Nanobody variants against a Streptomyces cupin

A surface made largely of loops poses a mixed chemical problem. This site on a Streptomyces cupin offers exposed backbone, prolines, nonpolar side chains and charges of both signs, and a binder must compensate for the water it displaces from the polar groups. All structures and binding effects described here are predictions and may be mistaken.

Target sequence: MHVIATTADDVTTTPNATMTALATPSRGSSELSTWHVDMPAGATGPEHSVSREQVWTLTAGSLEVTCGDRTEKVTAGRTLVLPADAPRRIHAPEAFQAYVAMRADGVVTVTGEDGTRVLPWAR

Starting nanobody: EVQLVESGGGLVQPGGSLRLSCAASGFLFDFAPMSWVRQAPGKGLEWIGRIEFSGKTTYNPSLKSLVTISRDNSKNTLYLQMNSLRAEDTATYYCATSRGYDSIDGFDYWGQGTTVTVSS

Structure prediction before any mutation:
Amino acid sequence: MHVIATTADDVTTTPNATMTALATPSRGSSELSTWHVDMPAGATGPEHSVSREQVWTLTAGSLEVTCGDRTEKVTAGRTLVLPADAPRRIHAPEAFQAYVAMRADGVVTVTGEDGTRVLPWAR
Amino acid sequence: EVQLVESGGGLVQPGGSLRLSCAASGFLFDFAPMSWVRQAPGKGLEWIGRIEFSGKTTYNPSLKSLVTISRDNSKNTLYLQMNSLRAEDTATYYCATSRGYDSIDGFDYWGQGTTVTVSS
């Protein structure tokens, strides 16, 4: 078993969000990747899909998730399941925090871009 | 925290060329679309173009033939190549990005700017 201590090197920032890696293969897991997301008010990510299911549990604030023409609001204390390969976009009408879990080999495709991307916070 | 620093500005003669650089730090540059914006003295902001992480570019149609945007993700650096410069291209040039991934008209993070003066 592994007890993992978070360090500054585990934090990755993009213009729309800050991710803190928790349990990942490079940090001692084998099957799952987990991380924390902090998304500032007004931020919006790209429309994208992920090759593996993701589970998002919100601990503060609220998010809006858009899939096609449907938008759902998720508030703190609630859990969102995002199926593999389903296109979605995350928007923060107010700042939110969440924990995310995914199988470690998940990759991202951004709508309108070629190829897949590995998530640094999942490795 | 997000930091953007432009460089490469200066005095250039009409008809000349100049390449501007924007050094990025404090965020994962590879995952961020980036834009160039300029402001001529006494004028409003003019968006020049946007480049996605893949290298795909979108330009202001009025400037498309005059500029080329590129990026080197291994160096966390954004570039603006300008050719056939004229006095009207005198401006402060900024690199910028947004917490809205697809934004081209509302930017949250800006550099300090680098000044280009086109004069004989």

Numbering is sequential along each chain rather than by an antibody scheme, and residues belong to the binder unless labelled as the target's. Each mutant was built on and compared with the baseline, the best design up to that point.

L28V/F53Q/R99F changed all three binding loops. In CDR1, L28 touched target T12 and paired backbones with target T13. In CDR2, F53 lay against target E113 and R117. In CDR3, R99 ran along target G42 and A43, hydrogen bonding to the backbone of target A41 and T44. The mutant scored far below the baseline and could not be placed reliably, leaving the responsible swap unclear.

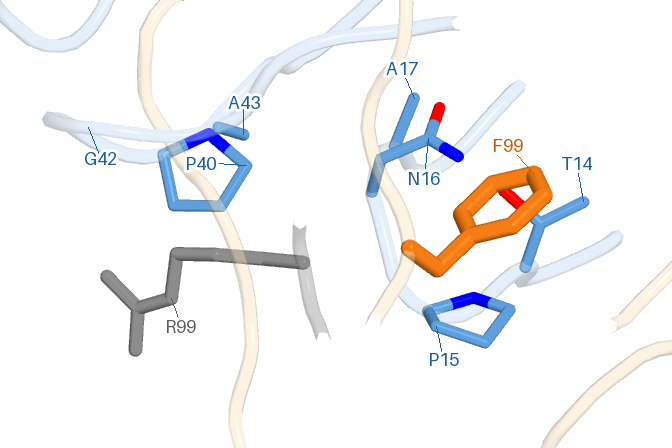
R99F overlaid near target P15, G42 and A43, with the old side chain gray, the new one orange and target residues blue. Only one of the repeated predictions is pictured each time, with dashes for its possible hydrogen bonds; only those that persist from model to model count as bonds in the text.

D30V/R99V/D102S replaced R99 along with D30, which had no steady contact, and D102, which formed a salt bridge with target R89. Predicted affinity was far lower. No dependable pose emerged, though losing the bridge and the arginine's reach may have contributed.

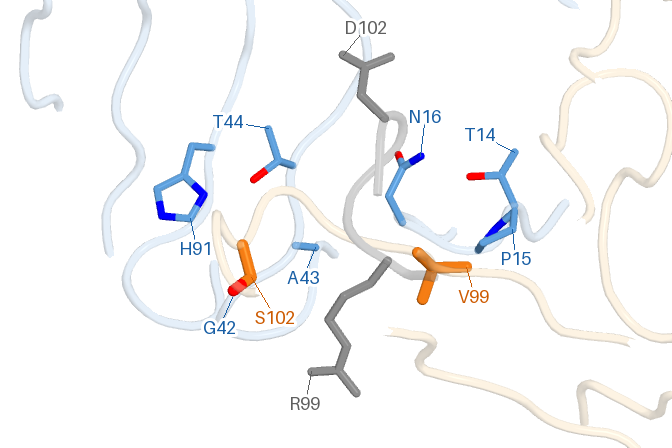
R99V/D102S overlaid near target N16, T44 and H91.

G100N added a side chain to a CDR3 glycine that only grazed target T44. It greatly underperformed in silico. With its pose uncertain, no contacts could explain why.

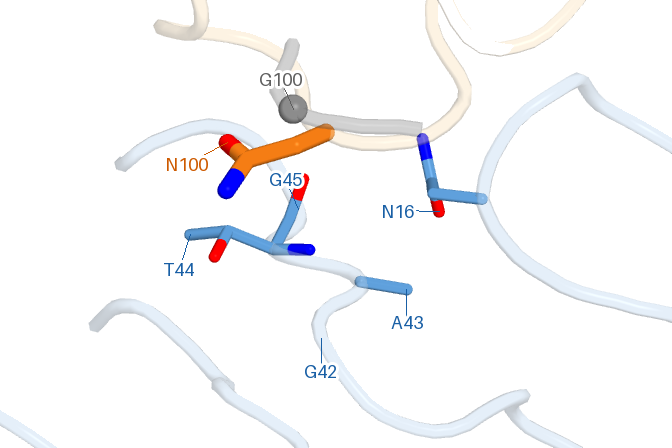
G100N overlaid near target A43, T44 and G45.

F27Y/S54T/G100S altered the same glycine, the F27 ring resting on target T13 and P15, and S54, a hydrogen bond partner of target E113. This mutant was expected to be a much weaker binder. Although each swap was chemically modest, together they left no trustworthy pose.

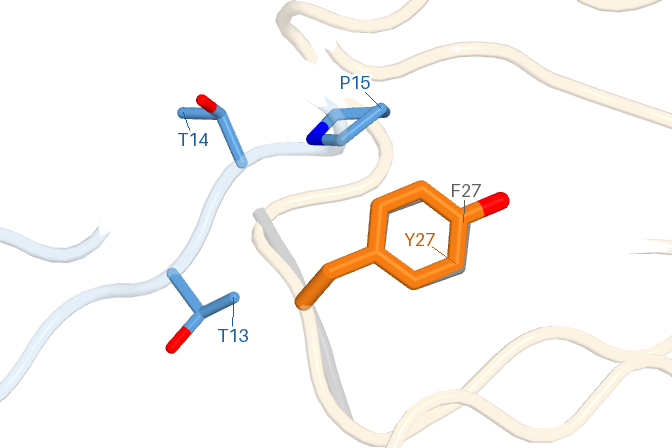
F27Y overlaid near target T13, T14 and P15.

F31Y/E52N/R99L changed F31, which met target P120 and W121, and E52, which sat near the like charge of target E113, as well as the backbone-binding R99. It scored far below the baseline. The interface was unresolved, and any benefit from removing the charge was apparently outweighed.

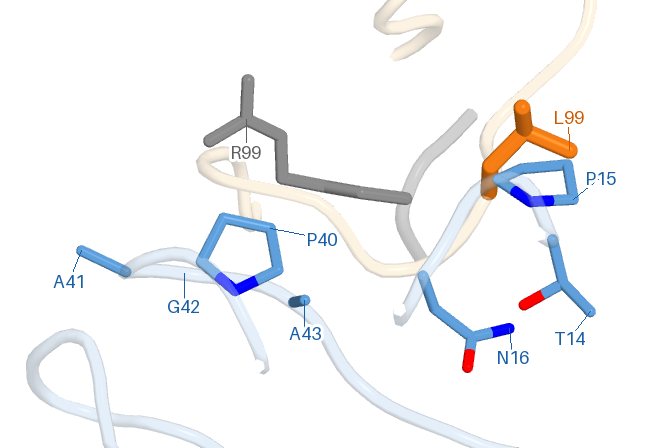
R99L overlaid near target A41, G42 and A43.

E52H/S54R/R99V replaced two neighbours of target E113 and the arginine that reached target A41. Predicted affinity was again much lower, with no clear placement. A positive charge near a glutamate seems favorable, but added bulk or the loss of R99 could have dominated.

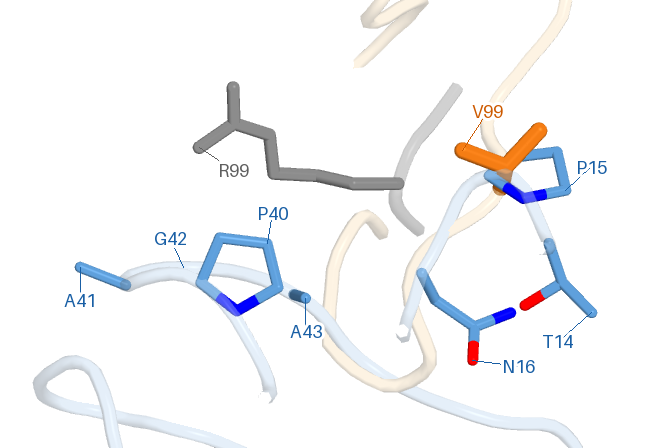
R99V overlaid near target P40, A41 and G42.

F31W/G100N/S103D enlarged the ring beside target P120 and W121, replaced the glycine near target T44, and changed S103, which had no steady partner. It greatly outperformed the start in silico and became the baseline, carrying all three swaps forward. W31 kept the old contacts and added target V108, R117 and L119, plausibly because an indole covers more surface. N100 hydrogen bonded to target T44, including its backbone, and D30 gained a backbone hydrogen bond to target R117. D103 found no lasting contact. Since G100N alone had fared badly, its effect appeared to depend on the accompanying swaps.

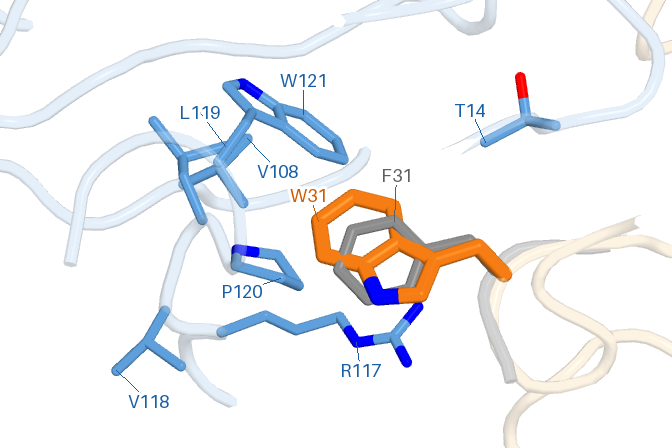
F31W among target V108, R117, L119, P120 and W121.

F27P/R99I/Y109R removed two rings that leaned on target P15, together with the arginine lying along target A41 to T44. The mutant scored far below the new baseline and had no reliable pose. Aromatic faces suit proline rings, so uncovering target P15 was one possible cost.

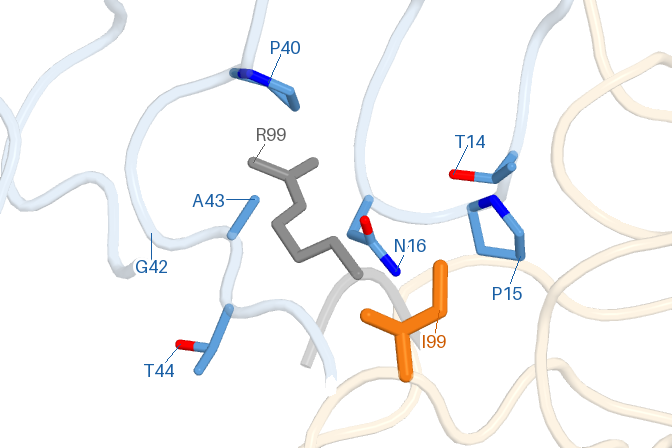
R99I overlaid near target P15, G42 and T44.

W31F restored the smaller ring where tryptophan spanned target V108, R117 and L119 to W121. Predicted affinity was lower. F31 retained target R117, P120 and W121 but lost target V108 and L119, while L28 picked up target P120. This lone swap showed that tryptophan itself contributed, probably through broader packing.

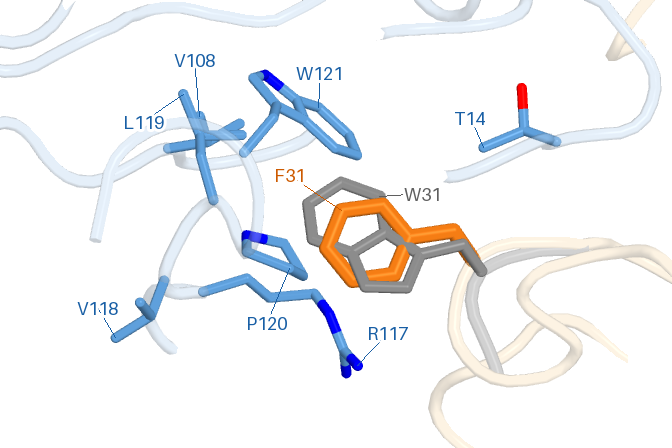
W31F among target V108, L119, P120 and W121.

K56P/R99Y/N100Y changed K56, which brushed target G112, and the CDR3 pair that hydrogen bonded to target A41 and T44. It underperformed in silico. Y99 lay against target P15, N16, G45 and P46, and Y100 touched target T44, but the pair's hydrogen bonds were gone. Y101 also lost its backbone bond to target T44 and its contact with target G45 and P46. New CDR2 contacts with target E113 and D114 seemingly could not compensate.

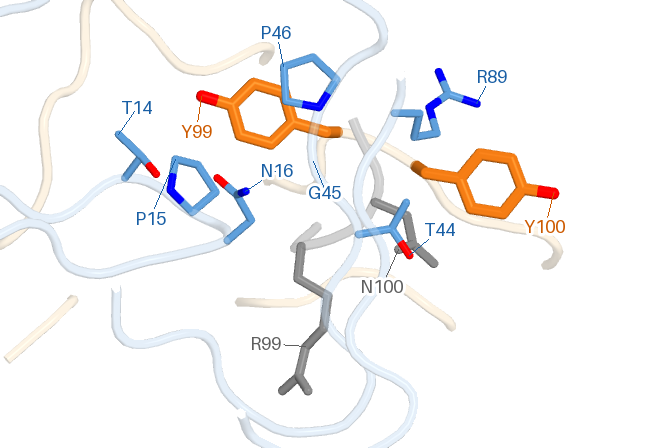
R99Y/N100Y near target P15, T44 and P46, with the old binder laid onto the new pose.

W31Q/A32W/S54K replaced the broadly packed tryptophan, the small alanine against target P15, and the serine bonded to target E113. A much weaker binder was expected. Its placement was uncertain, so lost packing and crowding remained only candidate explanations.

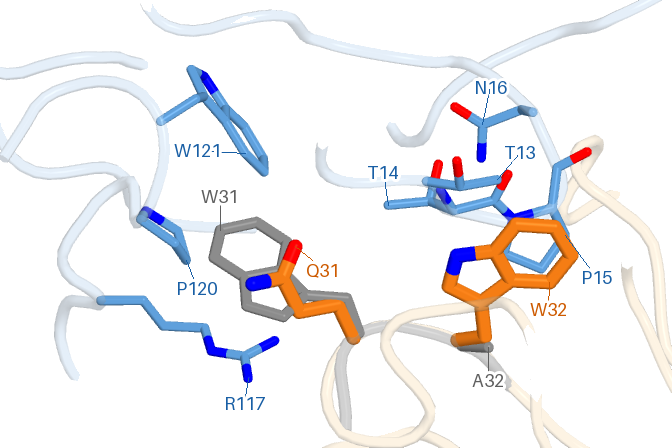
W31Q/A32W overlaid near target P15, P120 and W121.

E52G removed the acidic side chain beside target E113. The mutant scored above the baseline and took its place. G52 hardly reached the target, but F53 gained a backbone hydrogen bond to target E113, while S54 settled against that residue and bonded to the backbone of target D114. Relief of charge repulsion, perhaps with extra backbone freedom, probably let CDR2 fit more closely.

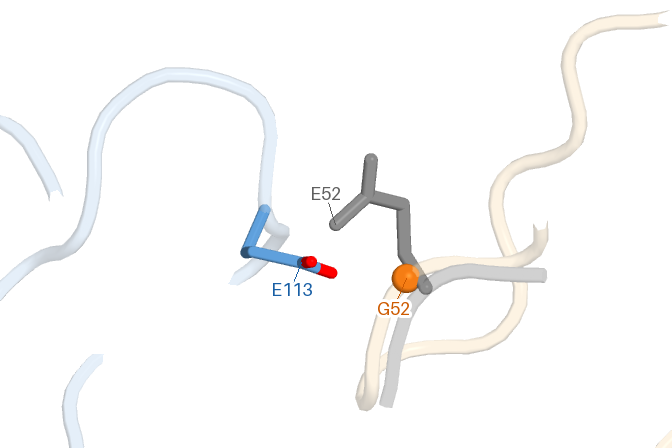
E52G beside target E113.

F53K put a lysine where the ring contacted target V110, E113 and R117. Predicted affinity was far lower, and no convincing pose was found. Lysine might attract target E113, but it lacks a flat nonpolar face and could repel target R117.

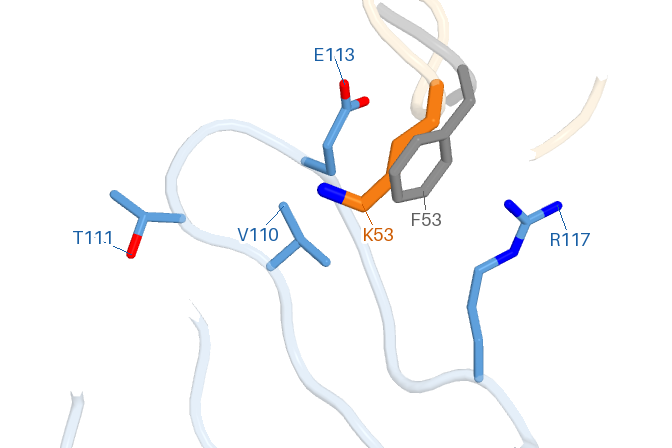
F53K overlaid near target V110, E113 and R117.

F29I/F53Y/I104R added a hydroxyl to that same ring and changed two residues without steady target contacts. It underperformed in silico. Y53 kept the old partners, adding target P46 and a backbone bond to target R117, while I29 and R104 stayed unengaged. Despite gains at target T14 and G112, W31 lost target V108 and V118, and K56 lost a salt bridge that the baseline made with target D114. Those losses may have mattered, but no single swap could be blamed.

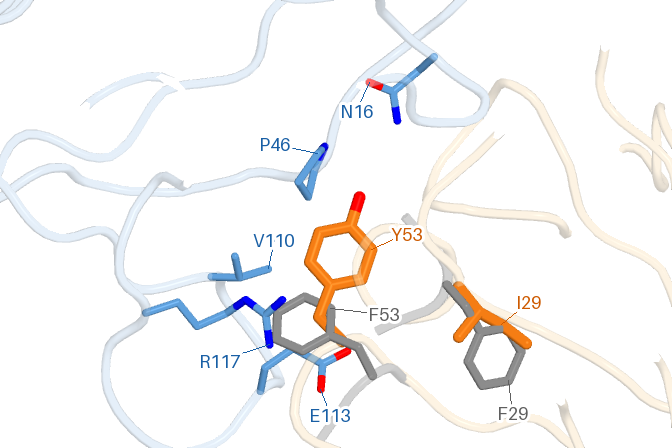
F53Y/F29I with target P46, V110, E113 and R117.

K56V/N100Q/Y101L replaced the lysine bridging to target D114, the asparagine bonded to target T44, and a tyrosine that contacted target G45, P46 and V110 and hydrogen bonded to target E113. It scored far below the baseline. V56 merely touched target E113, and Q100 bonded to the backbone of target G42 instead. L101 kept its backbone pairing with target T44 and met target N16 and P46. T97 and Y109 lost target P15, although R99 gained it, and W31 lost target V118. Several well-matched polar interactions disappearing together probably contributed.

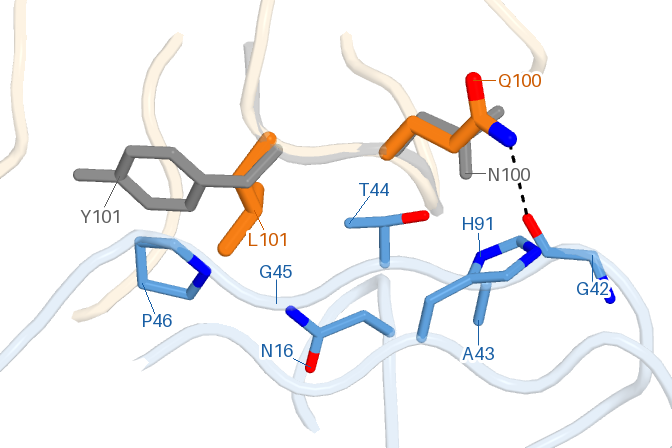
Y101L/N100Q near target N16, G42, T44 and P46.

G52K/F53Y/R99Q changed the glycine skimming target E113, the ring against target V110, E113 and R117, and the arginine along target A41, A43 and T44. It was expected to be a weaker binder. Q99 preserved the arginine's contacts, which pointed tentatively to CDR2 as the cause. K52 touched target E113, Y53 traded target V110 for a bond to the backbone of target D114, and K56 bonded to the backbone of target G112. Meanwhile S54 lost its close fit against target E113 and D114, perhaps displaced by its larger neighbours.

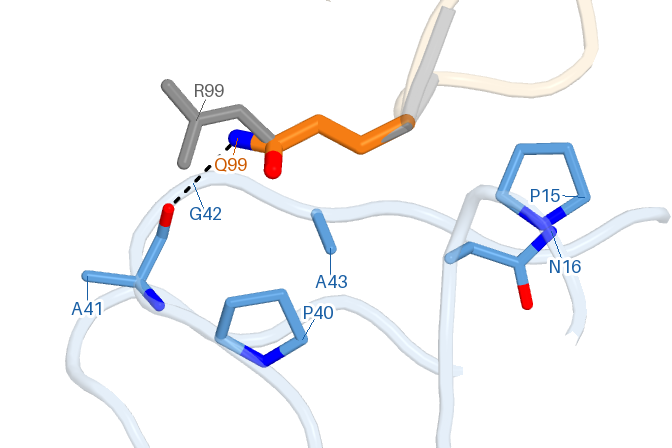
R99Q near target A41, G42 and A43.

The best design overall was F31W/E52G/G100N/S103D, with a confidently modelled interface and far higher predicted affinity than the start.

Its sequence: EVQLVESGGGLVQPGGSLRLSCAASGFLFDWAPMSWVRQAPGKGLEWIGRIGFSGKTTYNPSLKSLVTISRDNSKNTLYLQMNSLRAEDTATYYCATSRNYDDIDGFDYWGQGTTVTVSS

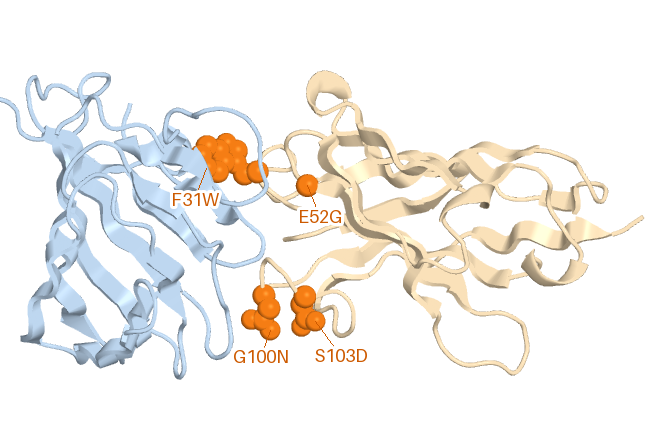
The final complex, with the target pale blue, the binder pale orange and side chains that differ from the start as orange spheres.

The predictions favor a broad aromatic at binder position 31, where tryptophan covered target V108 and R117 to W121, and a nonpolar ring at 53 against target V110, E113 and R117. At 52, beside target E113, they favor glycine over glutamate. Single swaps supported each of these preferences.

With less direct support, they favor polar residues that match the target's loops: S54 at target E113 and D114, and R99, N100 and Y101 along target A41 to P46, with N100 best accompanied by W31 and D103. The preferred interface also kept salt bridges from K56 to target D114 and from D102 to target R89, the backbone pairing of L28 with target T13, and F27, A32, T97 and Y109 around target P15. The predictions argue against lysine at 53 and, from combined swaps only, against nonpolar or aromatic residues at 99 and bulky ones at 32 or 54.